Designing a minibinder for a MoaD/ThiS family protein

The target is a MoaD/ThiS family protein from a Chloroflexota bacterium.

Target sequence: MSVKVKLHPYLRKFAGGESVVEVSGHTVAECLGDLEAKFPGMKQQLLDEQGKLRSFYDICVNLQSSQTDPLSEPVKDGDELLIITVIAGG

Starting binder: SEIIERWDRYFARYYVFRQLGASPERVMRLIREMSRELPEVLEEEESYVKTFLIILQKFGREFRDVPDLIELIDRAMRRARELLREAAQ

Here is the predicted structure of the unmutated complex.
Amino acid sequence: MSVKVKLHPYLRKFAGGESVVEVSGHTVAECLGDLEAKFPGMKQQLLDEQGKLRSFYDICVNLQSSQTDPLSEPVKDGDELLIITVIAGG
Amino acid sequence: SEIIERWDRYFARYYVFRQLGASPERVMRLIREMSRELPEVLEEEESYVKTFLIILQKFGREFRDVPDLIELIDRAMRRARELLREAAQ
């Protein structure tokens, strides 16, 4: 199973400079788990202490923003996740 | 680059609008500013155009009862999608 995660430029420094990372998972949350395993610290960047996506990030499956909780969105083989930020990097 | 820095500031403006609210006029101004620069930013960072599409979807849901803004959003989304499609060819 292969899902491509495309990272906003600000986030690429937390993924070894990579703009696209291949992961596995059947939900966005599971895909983030695999992303964390590959790049420890990524979930701390993306999630608050309650496990919710921080307000300045969004995660979209195939360029569709979630109307509810991005983390619960289903993911299938060949899908593309876009992780975006609306805050300038630092 | 200057275009990347400018778009980072557009995204910061969007974040402020989301946190504090914004009038339809301020949202329309932001969308028009970003729309004018789509070809330039696409040449440097395709993901910024995709981020713009997501922002437009969120504004469309928030301002669904504002016809002029919805019309602008629809035009901007079509333009952004067209540019992305042409770049993929």

All the structures and binding effects we discuss are a prediction model's estimates, and none has been measured.

Design 1. If I had to sum up alanine in place of the binder's Glu45, I'd say much worse for predicted binding. The loop glutamate rests against the target's Pro9 and forms a salt bridge with its Arg12. Alanine has neither the reach nor the charge for that bridge, and the model no longer places the binder with confidence. The starting sequence remains the current lead.

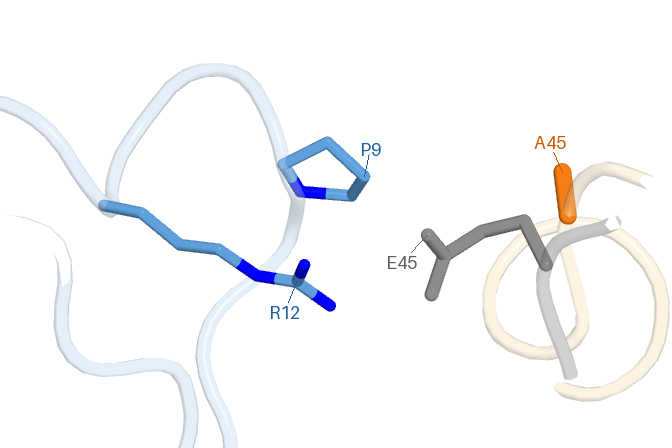
Alanine in place of Glu45 near the target's Pro9 and Arg12, with the old side chain gray, the new one orange and target residues blue. Throughout, dashed lines are the polar contacts of just the one model drawn; a bond that most other predictions lack is treated as absent in the text.

Design 2. We modify the binder with threonine in place of Phe11, and its predicted affinity falls. Phenylalanine, in the first helix, lies against the target's Val86. The pose with threonine is uncertain, but a small, partly polar side chain is presumably a poor substitute for a ring covering a hydrophobic neighbor. We keep phenylalanine.

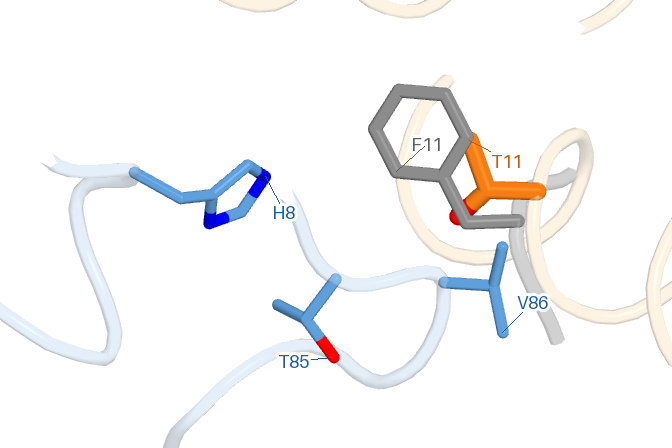
Threonine in place of Phe11, with the target's His8, Thr85 and Val86.

Design 3. It seems that alanine in place of Arg61 is highly unfavorable to predicted binding. From the third helix, arginine reaches a target loop, hydrogen bonding to Ser65 and leaning on Gln67. A methyl group can do neither job, which may be why no reliable pose emerges. Arginine stays.

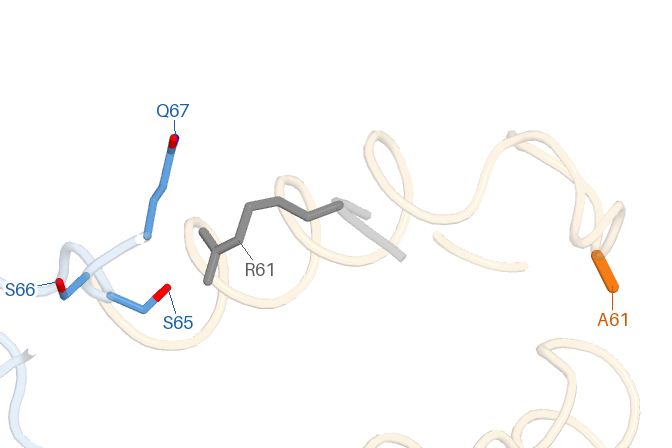
Alanine in place of Arg61, overlaid on the earlier pose, with the target's Ser65, Ser66 and Gln67.

Design 4. Once aspartate is introduced in place of Glu45, the modelled interaction persists about as before. The shorter acid still touches the target's Pro9 and pairs with its Arg12, although the binder's Tyr15 loses contact with the target's Ile87. Set beside alanine, this suggests that charge matters more here than exact length. With no clear gain, the current lead stands.

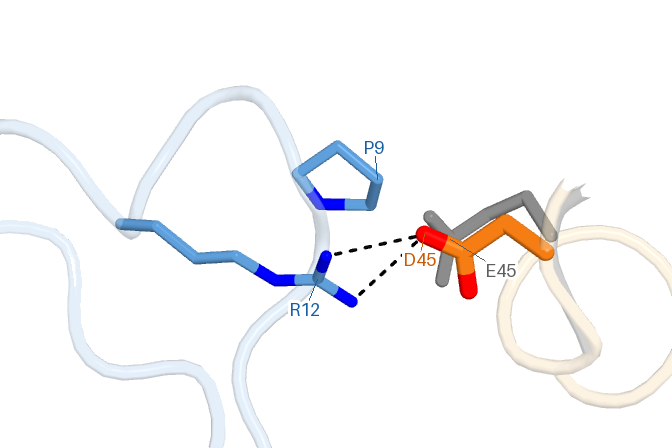
Aspartate in place of Glu45, with the target's Pro9 and Arg12.

Design 5. With valine in place of Thr51, predicted binding falls. Threonine sits in the third helix against Ile84, on a target strand. Valine has nearly the same shape and might seem a natural partner for isoleucine, yet the binder's placement becomes doubtful. Perhaps the hydroxyl matters, but the contacts don't tell us. We retain threonine.

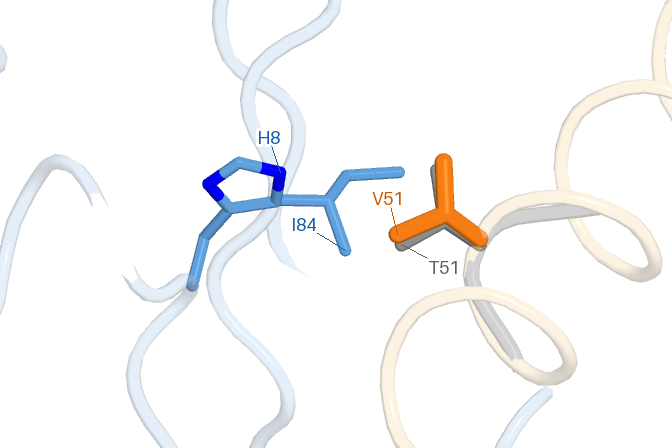
Valine in place of Thr51, overlaid on the earlier pose, with the target's His8 and Ile84.

Design 6. Per the model, glutamate in place of Gln57 probably lowers affinity. This third-helix glutamine hydrogen bonds to the target's backbone at Leu63 and Ser65. Its amide can donate hydrogen bonds, whereas a charged glutamate can only accept them. That is a plausible cause, though the new pose is too uncertain to confirm it. Glutamine stays.

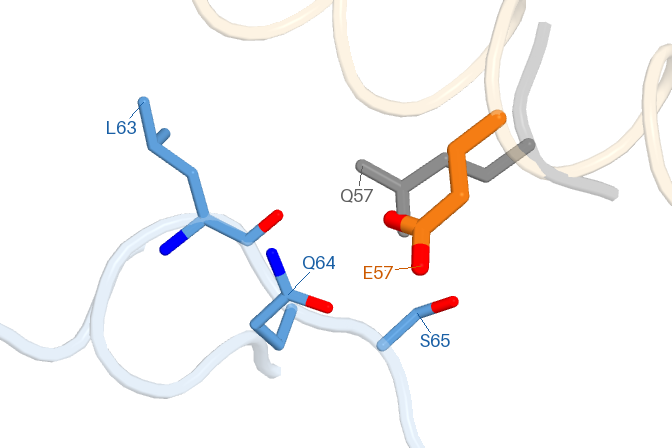
Glutamate in place of Gln57, with the target's Leu63, Gln64 and Ser65.

Design 7. My verdict on threonine in place of Ser47 is much better, as far as prediction goes. Serine, early in the third helix, only grazes the target's Pro9 and Arg12. Threonine settles against the target's His8 and Pro9, so its extra methyl group probably fills some spare room while the hydroxyl is preserved. This becomes the current lead.

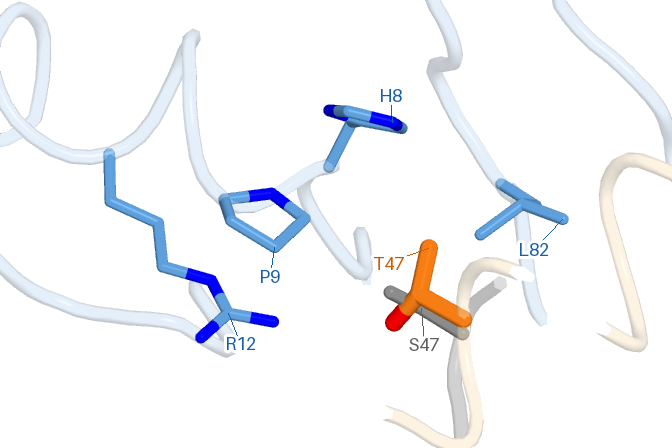
Threonine in place of Ser47, with the target's His8, Pro9, Arg12 and Leu82.

Design 8. Through tyrosine in place of Phe11 we modify the binder again, and its expected affinity rises. Both rings lie against the target's Val86. Together with the threonine result, that points to a preference for an aromatic side chain, though no new contact explains the benefit of the hydroxyl. Tyr11 joins Thr47 in the current lead.

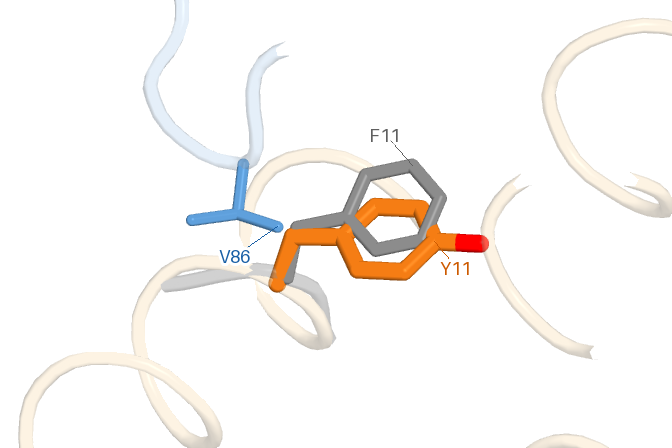
Tyrosine in place of Phe11, with the target's Val86.

Design 9. Tyrosine in place of Thr51, when put into the current lead, seems unfavorable to modelled binding. The ring keeps the contact with the target's Ile84 and also reaches its Asp58 and Val86. But the binder's Ile54 shifts off the target's Ile84 toward Gln64 and Ser65, its Lys50 leaves the target's Leu82, and its Arg61 loses a backbone hydrogen bond to the target's Ser66. The added bulk seems to unsettle its neighbors, so threonine stays.

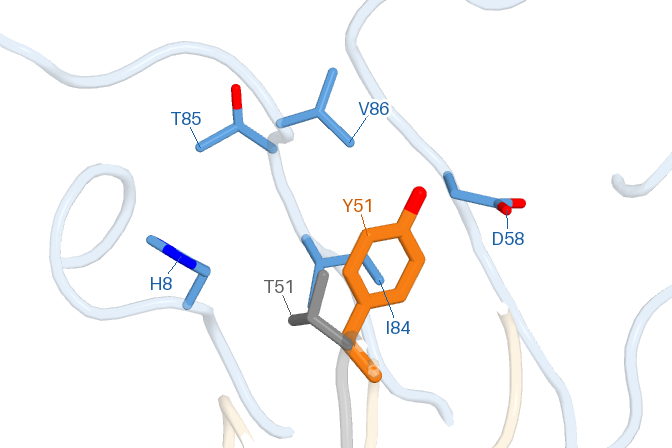
Tyrosine in place of Thr51, with the target's His8, Asp58, Ile84, Thr85 and Val86.

Design 10. Once we introduce glutamate in place of Lys50, the predicted interaction strengthens. This third-helix lysine touches the target's Leu63 and Leu82 and pairs with its Glu80, but it also sits near the like charge of the target's Lys6. Glutamate gives up Glu80 and Leu82, keeps Leu63 and forms a salt bridge with Lys6. Turning repulsion into attraction probably outweighs the losses. Nearby, the binder's Thr47 moves from the target's His8 and Pro9 to Lys6, while the binder's Tyr48 picks up Pro9. We carry Glu50 forward.

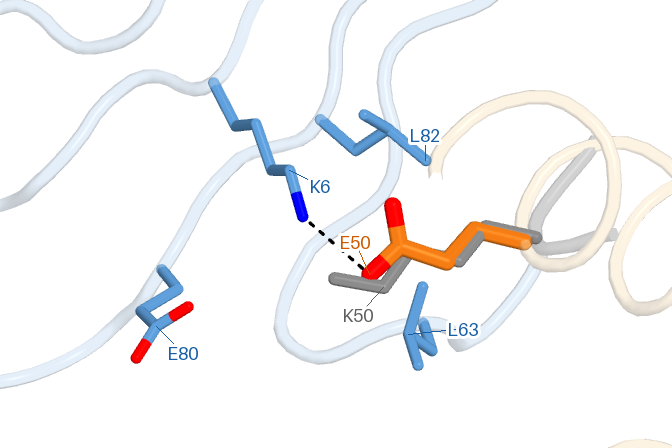
Glutamate in place of Lys50, with the target's Lys6, Leu63, Glu80 and Leu82.

Design 11. With isoleucine in place of Ala12, computed binding falls sharply. In the current lead, this first-helix alanine just brushes the target's Val86, though in the starting design their backbones share a hydrogen bond. So close an approach may leave no room for a branched side chain, but the model offers no trustworthy pose to check. We keep alanine.

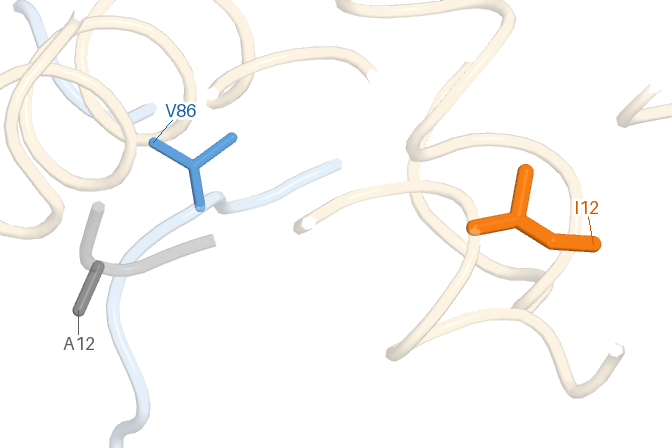
Isoleucine in place of Ala12, overlaid on the earlier pose, with the target's Val86.

Design 12. According to the model, phenylalanine in place of Ile54 probably lowers affinity a great deal. Isoleucine, in the third helix, nestles into a hydrophobic patch made by the target's Cys60, Leu63 and Ile84. The ring keeps only Ile84 and otherwise meets the polar Asp58 and Ser65, so it seems to be the wrong shape. Farther away, the binder's Asp8 loses its hold on the target's Tyr10. Isoleucine remains.

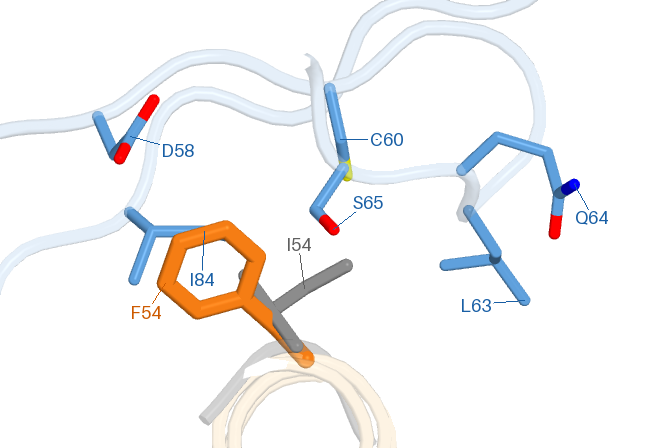
Phenylalanine in place of Ile54, with the target's Asp58, Cys60, Leu63, Gln64, Ser65 and Ile84.

Design 13. If I had to sum up tyrosine in place of Gln57, it would be far worse in the prediction. Glutamine's hydrogen bonds to the target's Leu63 and Ser65 backbone disappear, and the ring only skims the target's Ser65 and Gln67. The binder's Arg61 also loses hydrogen bonds to the target's Ser65 and Ser66. Tyrosine can donate a hydrogen bond, but apparently not with the geometry this loop needs. The current lead is unchanged.

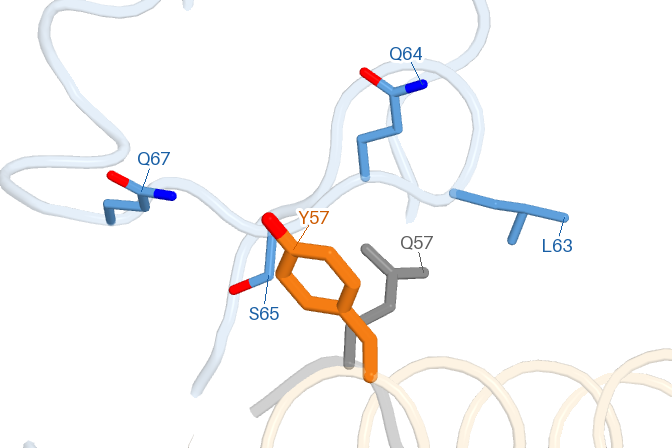
Tyrosine in place of Gln57, with the target's Leu63, Gln64, Ser65 and Gln67.

Design 14. We alter the binder with glutamate in place of Arg61, and its computed affinity drops. In the current lead, arginine hydrogen bonds to the target's Ser65 side chain and to the backbone of Ser65 and Ser66. Glutamate still leans on the target's Gln67 but makes none of those bonds. As with alanine, the missing ingredient is probably a long hydrogen bond donor, so we keep arginine.

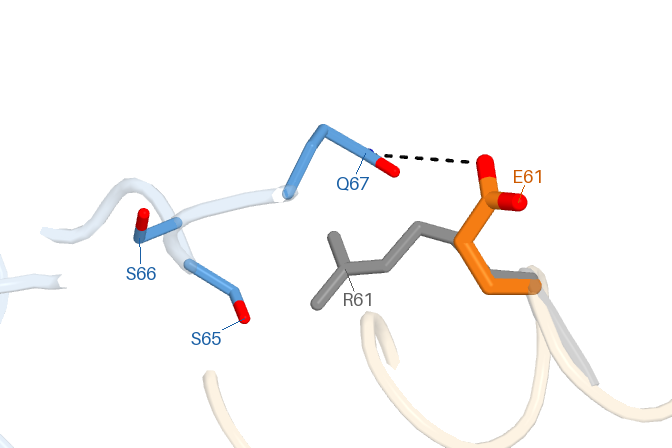
Glutamate in place of Arg61, with the target's Ser65, Ser66 and Gln67.

Design 15. It appears that phenylalanine in place of Asp8 is unfavorable to predicted binding. In the current lead, this first-helix aspartate touches the target's Tyr10 and hydrogen bonds to it. Phenylalanine cannot form that bond and lies against the target's Ala88 instead. The binder's Tyr48 also leaves the target's Pro9, and its Arg61 loses the bond to the target's Ser66. The new hydrophobic contact seems a poor trade, and aspartate stays.

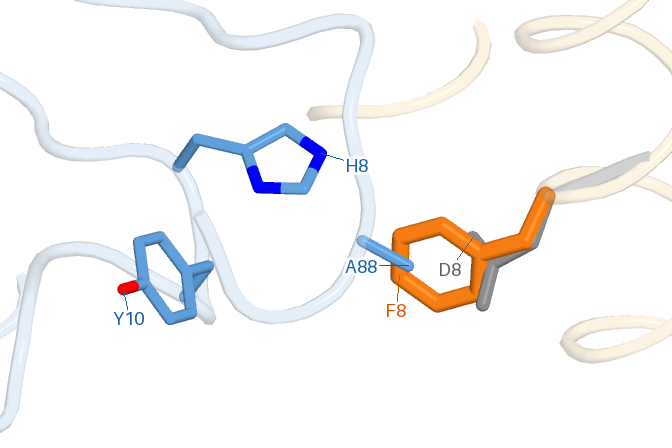
Phenylalanine in place of Asp8, with the target's His8, Tyr10 and Ala88.

Design 16. Once leucine goes in place of Gln57, the modelled interaction weakens greatly. Leucine is close to glutamine in size, but it has no polar group for the target's backbone and hardly meets the target's Leu63 and Gln64. The binder's Lys58 gains a hydrogen bond to the target's Ser65, while its Arg61 loses one to Ser66. Taken with glutamate and tyrosine, this suggests that the amide itself matters. We retain glutamine.

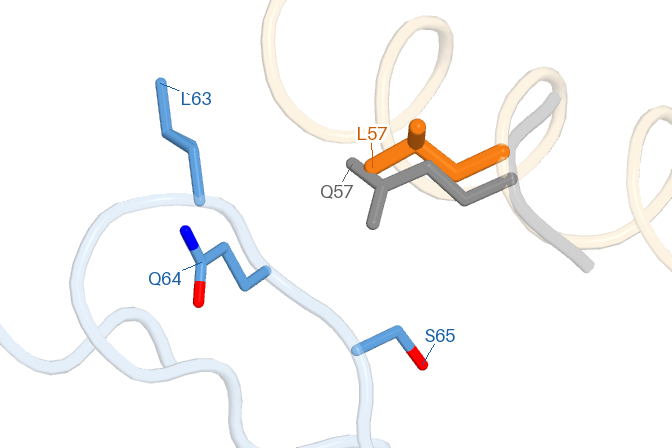
Leucine in place of Gln57, with the target's Leu63, Gln64 and Ser65.

Design 17. With isoleucine in place of Glu50, expected binding falls steeply. Isoleucine touches the target's Leu63 and Leu82 but gives up the salt bridge to its Lys6, and the binder's Tyr15 loses a hydrogen bond to the target's Ser55. Lysine also touches both leucines and also trails glutamate, so complementing Lys6 appears to be worth more than the extra packing. Glutamate stays.

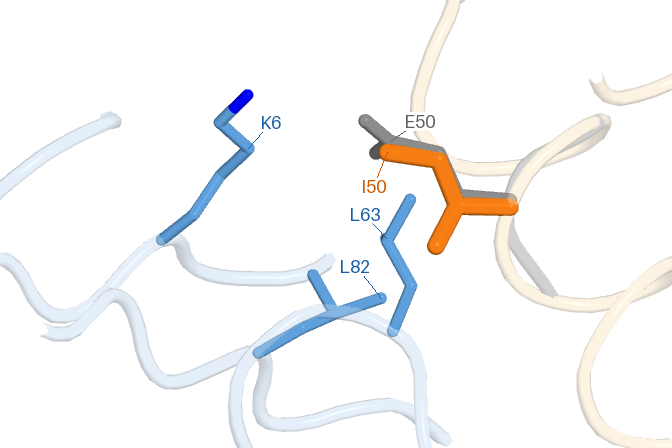
Isoleucine in place of Glu50, with the target's Lys6, Leu63 and Leu82.

Design 18. Per the model, glutamine in place of Lys58 probably reduces affinity. This third-helix lysine forms a salt bridge with the target's Asp58. Glutamine hydrogen bonds to the target's Asp58 and Ser65 instead, and the binder's Arg61 again loses its bond to the target's Ser66. Neutral hydrogen bonds apparently do not make up for the charge pair, so we keep lysine.

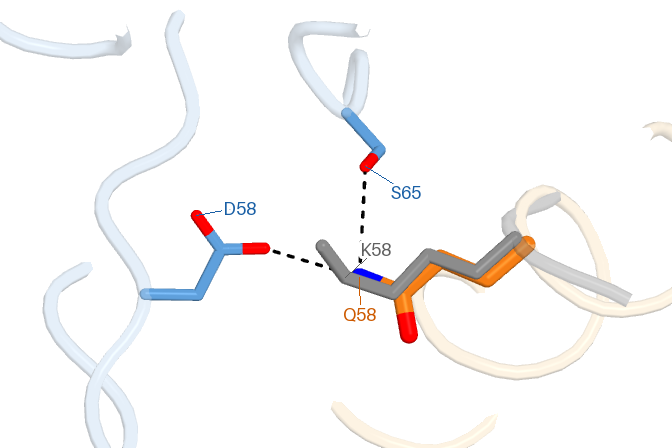
Glutamine in place of Lys58, with the target's Asp58 and Ser65.

The best binder overall is design 10, with threonine in place of Ser47, tyrosine in place of Phe11 and glutamate in place of Lys50. It is predicted to bind far better than the starting design, and the model is confident of its interface.

Final binder: SEIIERWDRYYARYYVFRQLGASPERVMRLIREMSRELPEVLEEEETYVETFLIILQKFGREFRDVPDLIELIDRAMRRARELLREAAQ

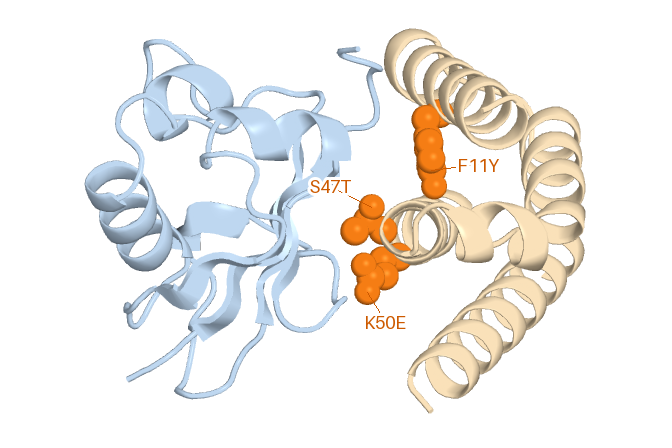
The whole final complex, with the target pale blue, the binder pale orange and the side chains that differ from the start as orange spheres.

So what does this target want? The predictions favor closely fitted packing: the binder's Ile54 on the target's Cys60, Leu63 and Ile84, threonines at binder positions 47 and 51, and an aromatic at 11, preferably tyrosine, on the target's Val86. The binder's Tyr14 and Tyr15 also cover Val86, and its Tyr48 covers the target's His8 and Pro9, though these three are untested.

Around that packing, the predictions favor matched charges: an acid at binder position 45 for the target's Arg12, glutamate at 50 for its Lys6, and lysine at 58 for its Asp58. They also favor the binder's Gln57 and Arg61 for hydrogen bonding to the target loop from Leu63 to Ser66, and the binder's Asp8 for the target's Tyr10.

What they disfavor is extra bulk at binder positions 12, 51 and 54, a positive charge beside the target's Lys6, and trading a salt bridge or hydrogen bond for a hydrophobic side chain, even one that finds new contacts.